# Mutations at a helical, mixed-charge face of the exodeoxyribonuclease 7 small subunit

## The site and the starting design

The target is the small subunit of exodeoxyribonuclease 7 from Allisonella. The chosen site is almost entirely helical, and it poses a mixed problem. Leucine, valine, methionine and phenylalanine side chains offer greasy surface that a binder must cover, while glutamates, lysines and arginines sit close by and need partners of opposite charge. A binder therefore has to place apolar and charged groups side by side without mismatching them.

Target sequence: MGKTRTFEEELKQLEAEVSLMEKGNLPLDELIAHFRQGTEAAKNCYHLLQKAENDITILTEEVSRLADTGKEEKQNECTECIEGKTENN

The starting design is a 94-residue helical minibinder.

Starting sequence: SAIEELEEAVEEAAESPNSEESKERLAELIAEHREAKLEKLDPEELEEAFDESEEARDEIVEKAKEGSSFSPLRPIVAVLLFRMESAVLRRLSQ

A model of the two together, with the target as the first chain:
């Protein structure tokens, strides 16, 4: 069983559970069982959204640190990095 | 968190779905979850998310993957959860 499903897969499952619960006159125990599955899918959706947002924040901070830092010379342009930094700013 | 508390209540209700105690507890936790959720969501955003077609939702997901904001996806999930809660509450009131 894949607990590492994508957001799209979790959203599709959530939509399926909603549709089933709204269309059917299910016995109460079946309705609650589908509600349980739907609630888990919704929780997974929220977790995946939080993770994706965190990943974007990390990348944004990384790009900001690389955009105008003195560390460029240390990593890529060891001896001429100082000159390269003054180009086209 | 509110969604995790709701999930726990639903799991307990699933074990004894015909118990009056379980039904009352579930209805109470749904009401608490809705109160907390509604305070966080703009009604206009909810209405727009509710009107989105399946194709429009797929486009929103693809745009989020392109690195834009994921903010439109949270209302979509919230609306779907709200619809499930409505179905449960309607059934419990019968």
């Amino acid at each position: 069983m894949g607990k590492t499903r994508t957001f799209e897969e979790e959203l599709k499952q959530l939509e399926a559970e909603v549709s089933l619960m709204e269309k059917g006159n299910l016995p109460l125990d079946e309705l609650i069982a589908h509600f349980r599955q739907g609630t888990e899918a919704a929780k997974n959706c929220y977790h995946l959204l939080q993770k994706a947002e965190n990943d974007i924040t990390i990348l944004t901070e990384e790009v900001s640190r690389l955009a105008d830092t003195g560390k460029e010379e240390k990593q890529n342009e060891c001896t001429e990095c100082i000159e390269g930094k003054t180009e086209n700013n | 968190s509110a969604i995790e508390e709701l999930e726990e209540a639903v799991e307990e209700a699933a074990e004894s779905p015909n118990s009056e105690e379980s039904k009352e507890r579930l209805a109470e936790l749904i009401a608490e979850h809705r109160e907390a959720k509604l305070e966080k969501l703009d009604p206009e955003e909810l209405e727009e998310a509710f009107d989105e077609s399946e194709e429009a939702r797929d486009e929103i997901v693809e745009k989020a993957k392109e690195g834009s904001s994921f903010s439109p996806l949270r209302p979509i999930v919230a609306v779907l959860l709200f619809r499930m809660e409505s179905a449960v509450l309607r059934r419990l009131s019968q």

Its last helix, helix 5, supplies much of the apolar contact: binder Met84 lies against target Leu14, Val18, Met21, Phe35 and Gly38. Helix 4 is more charged, with binder Arg57 and Lys65 pairing with target Glu15 and Glu8, and binder Asp58 with target Lys12. Helix 1 rests on target residues including Phe35, Thr39 and Lys43.

Structures and effects alike are computed, not measured. Each mutant is compared with the parent sequence, meaning the best design up to that point.

## Mutations and their predicted effects

### R83T + M84V

The double mutant R83T + M84V is predicted to bind far more weakly than the parent sequence, which stays unchanged. In the parent, binder Arg83 forms a salt bridge with target Glu22 and Met84 fills an apolar patch. The mutant has no reliably predicted complex, so its new contacts cannot be read. Both replacements are smaller, and a loss of charge pairing and apolar cover probably contributes, in shares that cannot be separated.

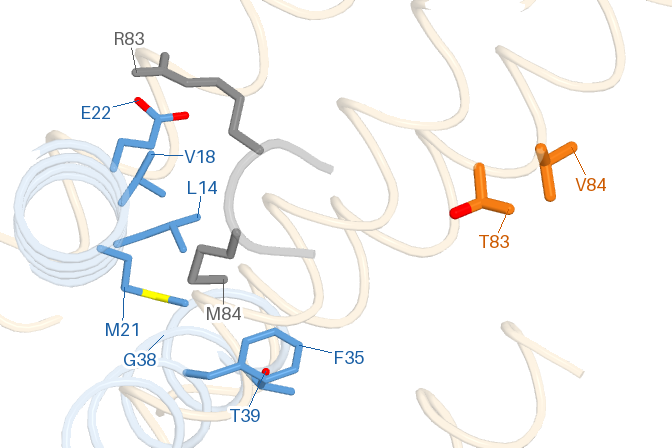
Close-up of R83T and M84V, with the old side chains gray, the new ones orange and target residues, including Glu22, Val18 and Phe35, blue. Throughout, dashed lines are the polar contacts of just the one model drawn; some don't hold up in repeat predictions, and the text doesn't count them.

### A13I + A78I + E85I

The predicted effect of A13I + A78I + E85I is strongly negative, and the parent is kept. Binder Ala13, in helix 1, touches target Ile32, but Ile13 holds no steady contact. Ile78 stays at the margin of target Tyr46, as Ala78 does, and residue 85 rests on target Phe35 before and after. Bulk at position 13 may fit poorly, though the three mutations are not separated.

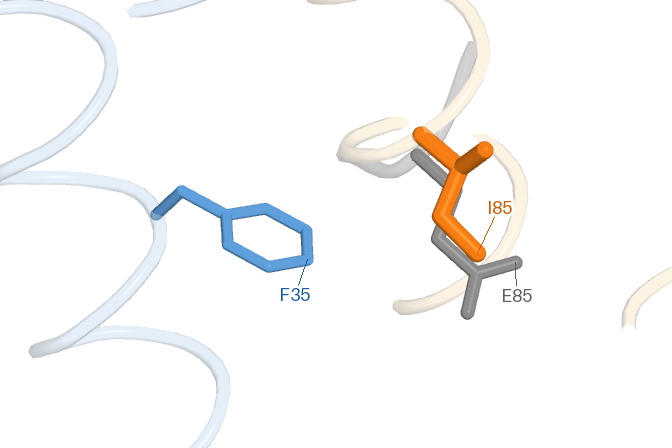
Close-up of E85I beside target Phe35.

### E4L + V61I + L80R

Taken together, E4L + V61I + L80R is predicted to be neutral, and the parent is not replaced. Binder Leu80 lies on target Leu14, Glu15 and Val18. Arg80 gives up Val18 but keeps the other two and adds a salt bridge with Glu15, so charge pairing may offset the lost apolar contact. Ile61 still covers target Phe7 and also reaches Glu8, while Glu4 has only marginal contact to lose.

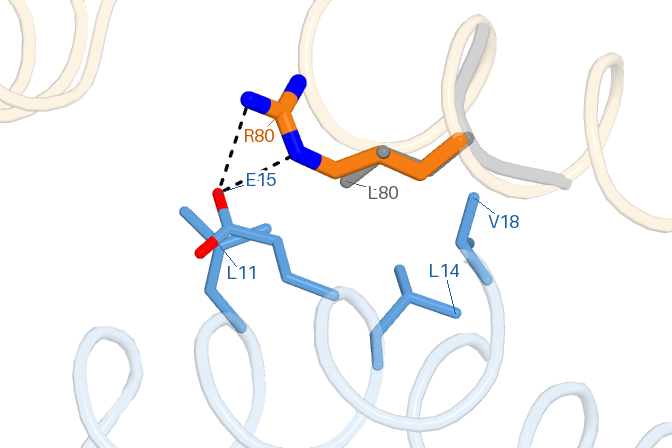
Close-up of L80R, with target Leu11, Leu14, Glu15 and Val18.

### K37F + K63R + A87R

With K37F + K63R + A87R, predicted binding is stronger, and the triple mutant becomes the parent sequence. In helix 2, binder Lys37 hydrogen-bonds to target Tyr46; Phe37 instead packs against that ring. In helix 5, Ala87 touches target Met21, and Arg87 keeps this contact while adding a hydrogen bond to the Met21 backbone. Residue 63 has no steady target contact in either form. The new aromatic and polar contacts plausibly help, but the gain belongs to the set.

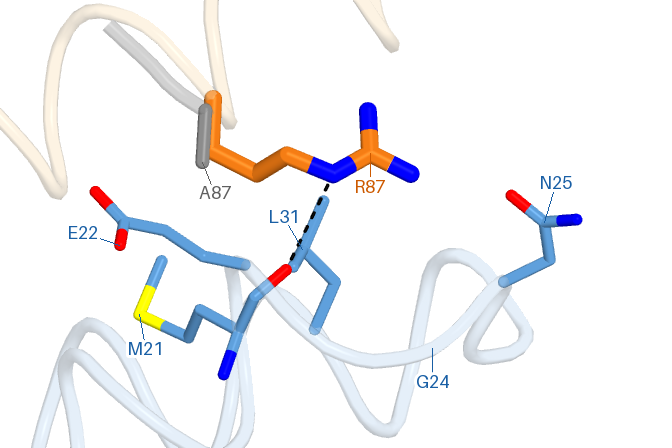
Close-up of A87R, with target Met21, Glu22, Gly24, Asn25 and Leu31.

### A13L + R87K

The mutant A13L + R87K is predicted to weaken binding, so Arg87 and Ala13 remain in the parent. Lys87 still touches target Met21 and gains Leu31, but loses the hydrogen bond to the Met21 backbone. Leu13 maintains the contact with target Ile32. The missing hydrogen bond is a likely contributor, although A13L may also play a part.

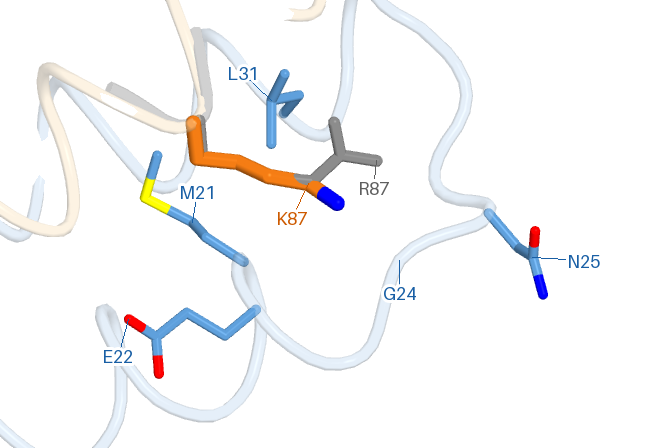
Close-up of R87K, with target Met21, Glu22, Gly24, Asn25 and Leu31.

### E7K + A78M

Predicted binding is reduced by E7K + A78M, and the parent stands. Binder Glu7, in helix 1, pairs with target Lys43 despite lying near Glu40. Lys7 reverses the arrangement: it pairs with Glu40 but gives up Lys43 and Thr39. At position 78 a backbone hydrogen bond to target Tyr46 gives way to side-chain packing on the same residue. Charge reversal swaps one ion pair for another, so the net loss may owe something to either mutation.

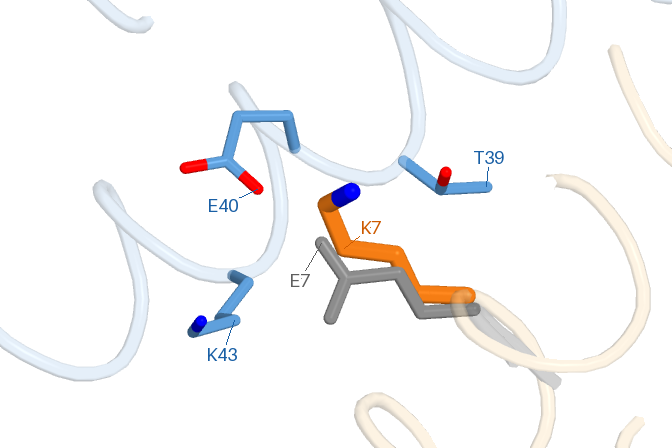
Close-up of E7K, with target Thr39, Glu40 and Lys43.

### E54R + R74Y

E54R + R74Y is predicted to be highly deleterious, and the parent is retained. Binder Arg74 pairs with target Glu53, hydrogen-bonds to Gln50 and lies on Tyr46 and Leu49. Tyr74 retains the packing and hydrogen-bonds to Glu53, but cannot supply a positive charge. Arg54 loses the salt bridge that Glu54 makes with target Lys12. The binder also shifts on the target, and Ile3 and Leu6 lose contacts, so the damage is not confined to the mutated positions.

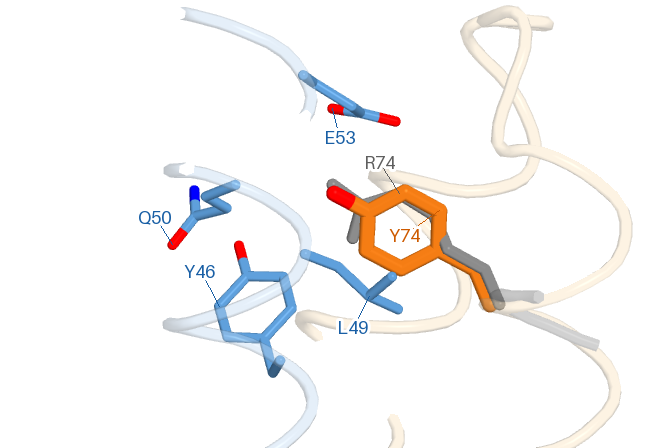
Close-up of R74Y, with target Tyr46, Leu49, Gln50 and Glu53.

### K23R + V61Y + R74I

For K23R + V61Y + R74I, predicted binding is much weaker; none of the three enters the parent. Ile74 barely reaches target Leu49, and the salt bridge with Glu53 disappears along with the hydrogen bond to Gln50. Tyr61 makes no steady contact where Val61 covers target Phe7 and Glu8, and Arg23 loses the touch of Lys23 on target Leu28. An uncharged side chain at position 74 probably hurts, but it is not tested alone.

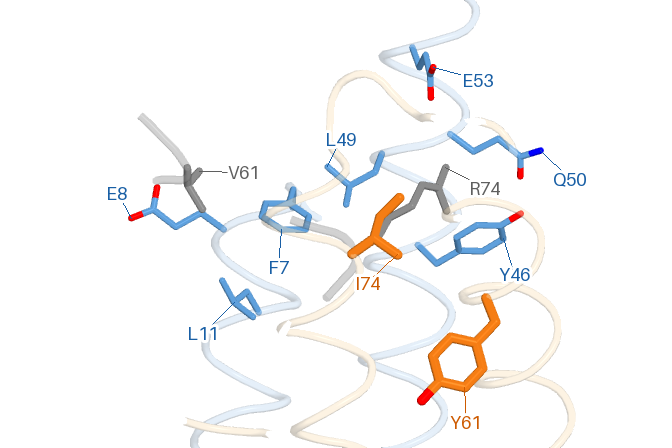
Close-up of V61Y and R74I, with target residues including Phe7, Glu8, Leu49 and Glu53.

### I3D + P17G

I3D + P17G is predicted to be deleterious, leaving the parent as before. Binder Ile3, near the start of helix 1, packs against target Ala42, Lys43 and Tyr46, and Asp3 keeps none of these contacts. Gly17 likewise loses the loop contact of Pro17 with target Asp29. Replacing an apolar side chain with a small charged one plausibly costs more than the loop change, but the pair does not prove it.

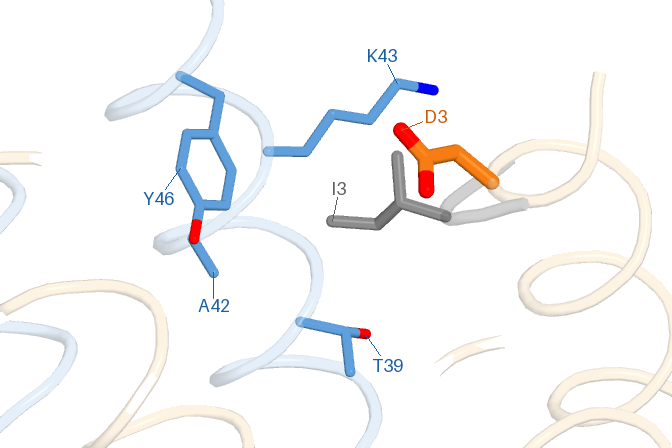
Close-up of I3D, with target Thr39, Ala42, Lys43 and Tyr46.

### L26T + E66Y

The predicted effect of L26T + E66Y is positive, and both mutations pass into the parent sequence. Binder Leu26, in helix 2, only grazes target Ile32 and Phe35, and Thr26 has no steady contact. Residue 66, in helix 4, is clear of the target in both forms. Elsewhere, Glu4 gains a salt bridge with target Lys43, while several other helix 1 contacts are lost. The direct contacts do not explain the improvement, nor can it be assigned to either mutation.

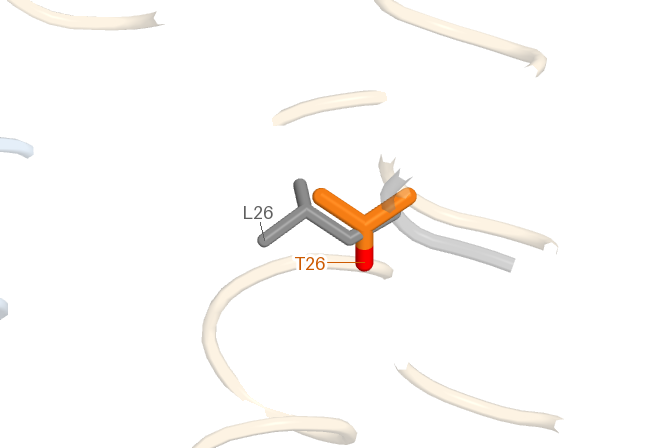
Close-up of L26T, with the old binder laid onto the new pose and no target residue near enough to be drawn.

### D58H + L81R + E85I

With D58H + L81R + E85I, predicted binding is greatly reduced, and the parent is unchanged. Binder Leu81 sits against target Thr39, Ala42 and Tyr46, Asp58 pairs with Lys12, and Glu85 just reaches Phe35. No dependable complex is predicted for the mutant. A large charged side chain in place of Leu81 is a plausible cause, but the other two mutations cloud the reading.

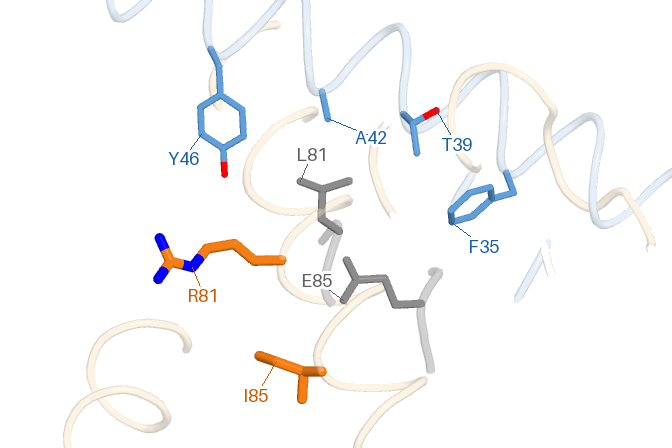
Close-up of L81R and E85I, with target Phe35, Thr39, Ala42 and Tyr46.

### E35K + I76V + R83K

Predicted binding is essentially unchanged by E35K + I76V + R83K, so the parent is kept. Lys83 still packs on target Val18 but no longer forms the salt bridge of Arg83 with Glu22. Val76 preserves the contact of Ile76 with target Leu11, and residue 35 touches nothing on the target. The retained apolar contacts may soften the loss of the ion pair.

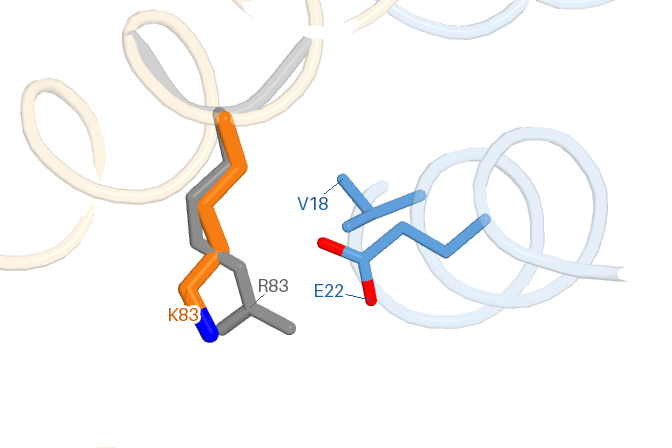
Close-up of R83K, with target Val18 and Glu22.

### F37L + E85I

F37L + E85I is predicted to weaken binding severely, and Phe37 stays in the parent. Phe37 packs on target Tyr46, whereas Leu37 has no steady contact, consistent with a useful role for the aromatic ring. Ile85 grazes target Phe35 much as Glu85 does. Helix 1 also loses salt bridges from Glu4 to target Lys43 and from Glu7 to Arg36, so the effect reaches beyond position 37.

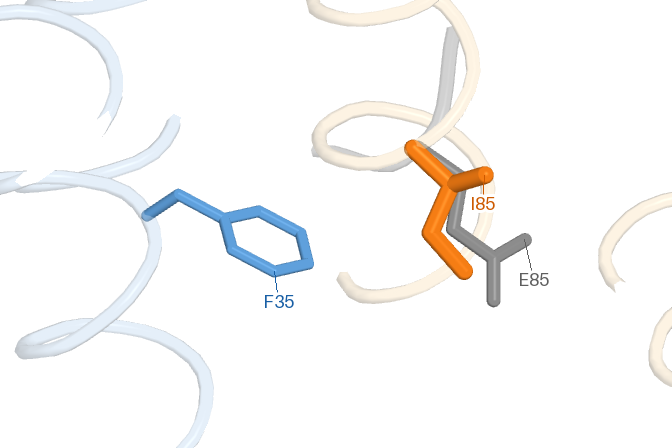
Close-up of E85I beside target Phe35, with the old binder laid onto the new pose.

### G67F + F70K

The mutant G67F + F70K has a strongly negative predicted effect and leaves the parent in place. Binder Phe70, in helix 5, covers target Leu49, Ala52, Glu53 and Ile56; Gly67, in the preceding loop, has no steady contact. The mutant complex is not predicted reliably. Lysine cannot replace the aromatic surface of Phe70, which probably matters, though bulky Phe67 may disturb the loop as well.

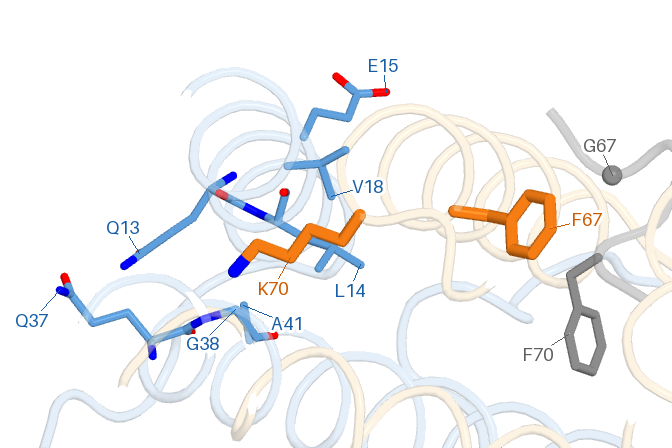
Close-up of G67F and F70K laid onto the earlier pose, with target residues including Leu14, Val18 and Gln37.

### K23Q + D58H

K23Q + D58H is predicted to bind more weakly than the parent, which carries on unaltered. Binder Asp58 forms a salt bridge with target Lys12, although Glu15 is close. His58 hydrogen-bonds to Glu8 and Glu15 and packs on Leu11 and Lys12, yet the ion pair is gone. Glu4 also loses its salt bridge with target Lys43. Residue 23 has no steady contact in either form, so the loss of negative charge at position 58 is the likelier factor.

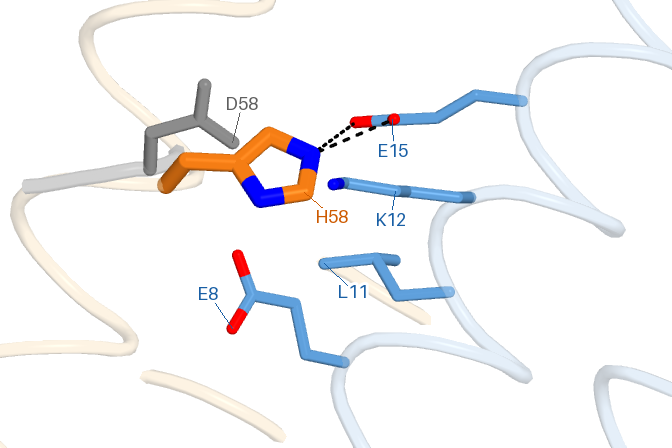
Close-up of D58H, with target Glu8, Leu11, Lys12 and Glu15.

### R63K + L81R + S93A

R63K + L81R + S93A is predicted to be severely deleterious, and the parent sequence holds. Residues 63 and 93 have no steady target contact in the parent, while Leu81 packs on Thr39, Ala42 and Tyr46. Again the predicted complex is unreliable. Charge and bulk at position 81 are therefore the likeliest cause, although L81R is never tested alone.

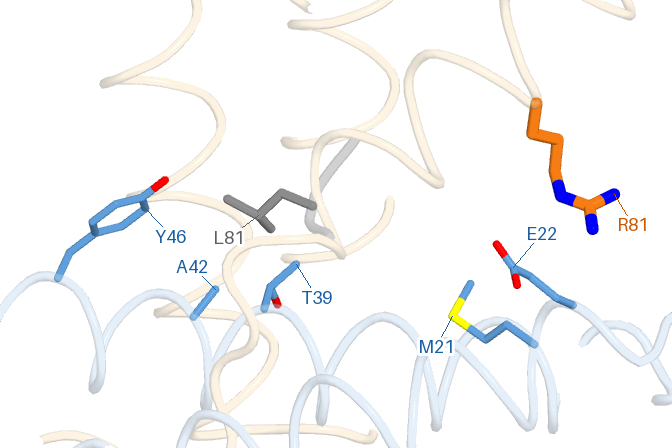
Close-up of L81R laid onto the earlier pose, with target Met21, Glu22, Thr39, Ala42 and Tyr46.

## The final design

The best design is the parent sequence that emerges from L26T + E66Y. It carries K37F, K63R, A87R, L26T and E66Y, and its predicted binding is far stronger than that of the starting design.

Final sequence: SAIEELEEAVEEAAESPNSEESKERTAELIAEHREAFLEKLDPEELEEAFDESEEARDEIVERAKYGSSFSPLRPIVAVLLFRMESRVLRRLSQ

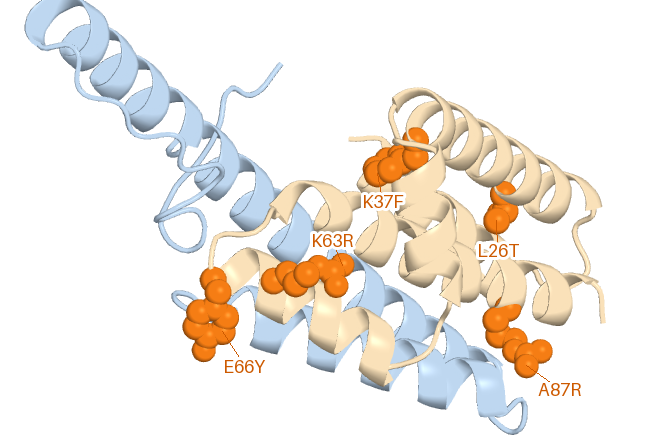
The whole final complex, with the target pale blue, the binder pale orange and the side chains that differ from the start shown as orange spheres.

## What this target wants from a binder

The predictions favor a helix 5 that keeps its apolar residues against the target: Phe70 over Leu49 and Ile56, Leu81 over Ala42 and Tyr46, and Met84 over the patch around Val18 and Phe35. Both mutants containing L81R fare very badly, making a charge there a poor choice. Position 80 is more tolerant, since arginine can pair with target Glu15.

Around this core, charge should be matched. Arginine at position 74 faces target Glu53, and both mutants that replace it are much worse, though always with other changes. Asp58 suits target Lys12, and Glu7 suits Lys43. Position 83 seems to accept lysine, whereas threonine appears only in a failing pair. At position 87, arginine looks better than alanine or lysine, with the caveat that each comparison includes another mutation.

On the other helices, the predictions favor an aromatic residue at position 37 against target Tyr46, an apolar one at position 3, and small alanine at position 13. E85I appears only in strongly weakened mutants, so it is best avoided, even though its own contact hardly changes. The benefit of L26T + E66Y is a reminder that contacts alone do not account for every predicted gain.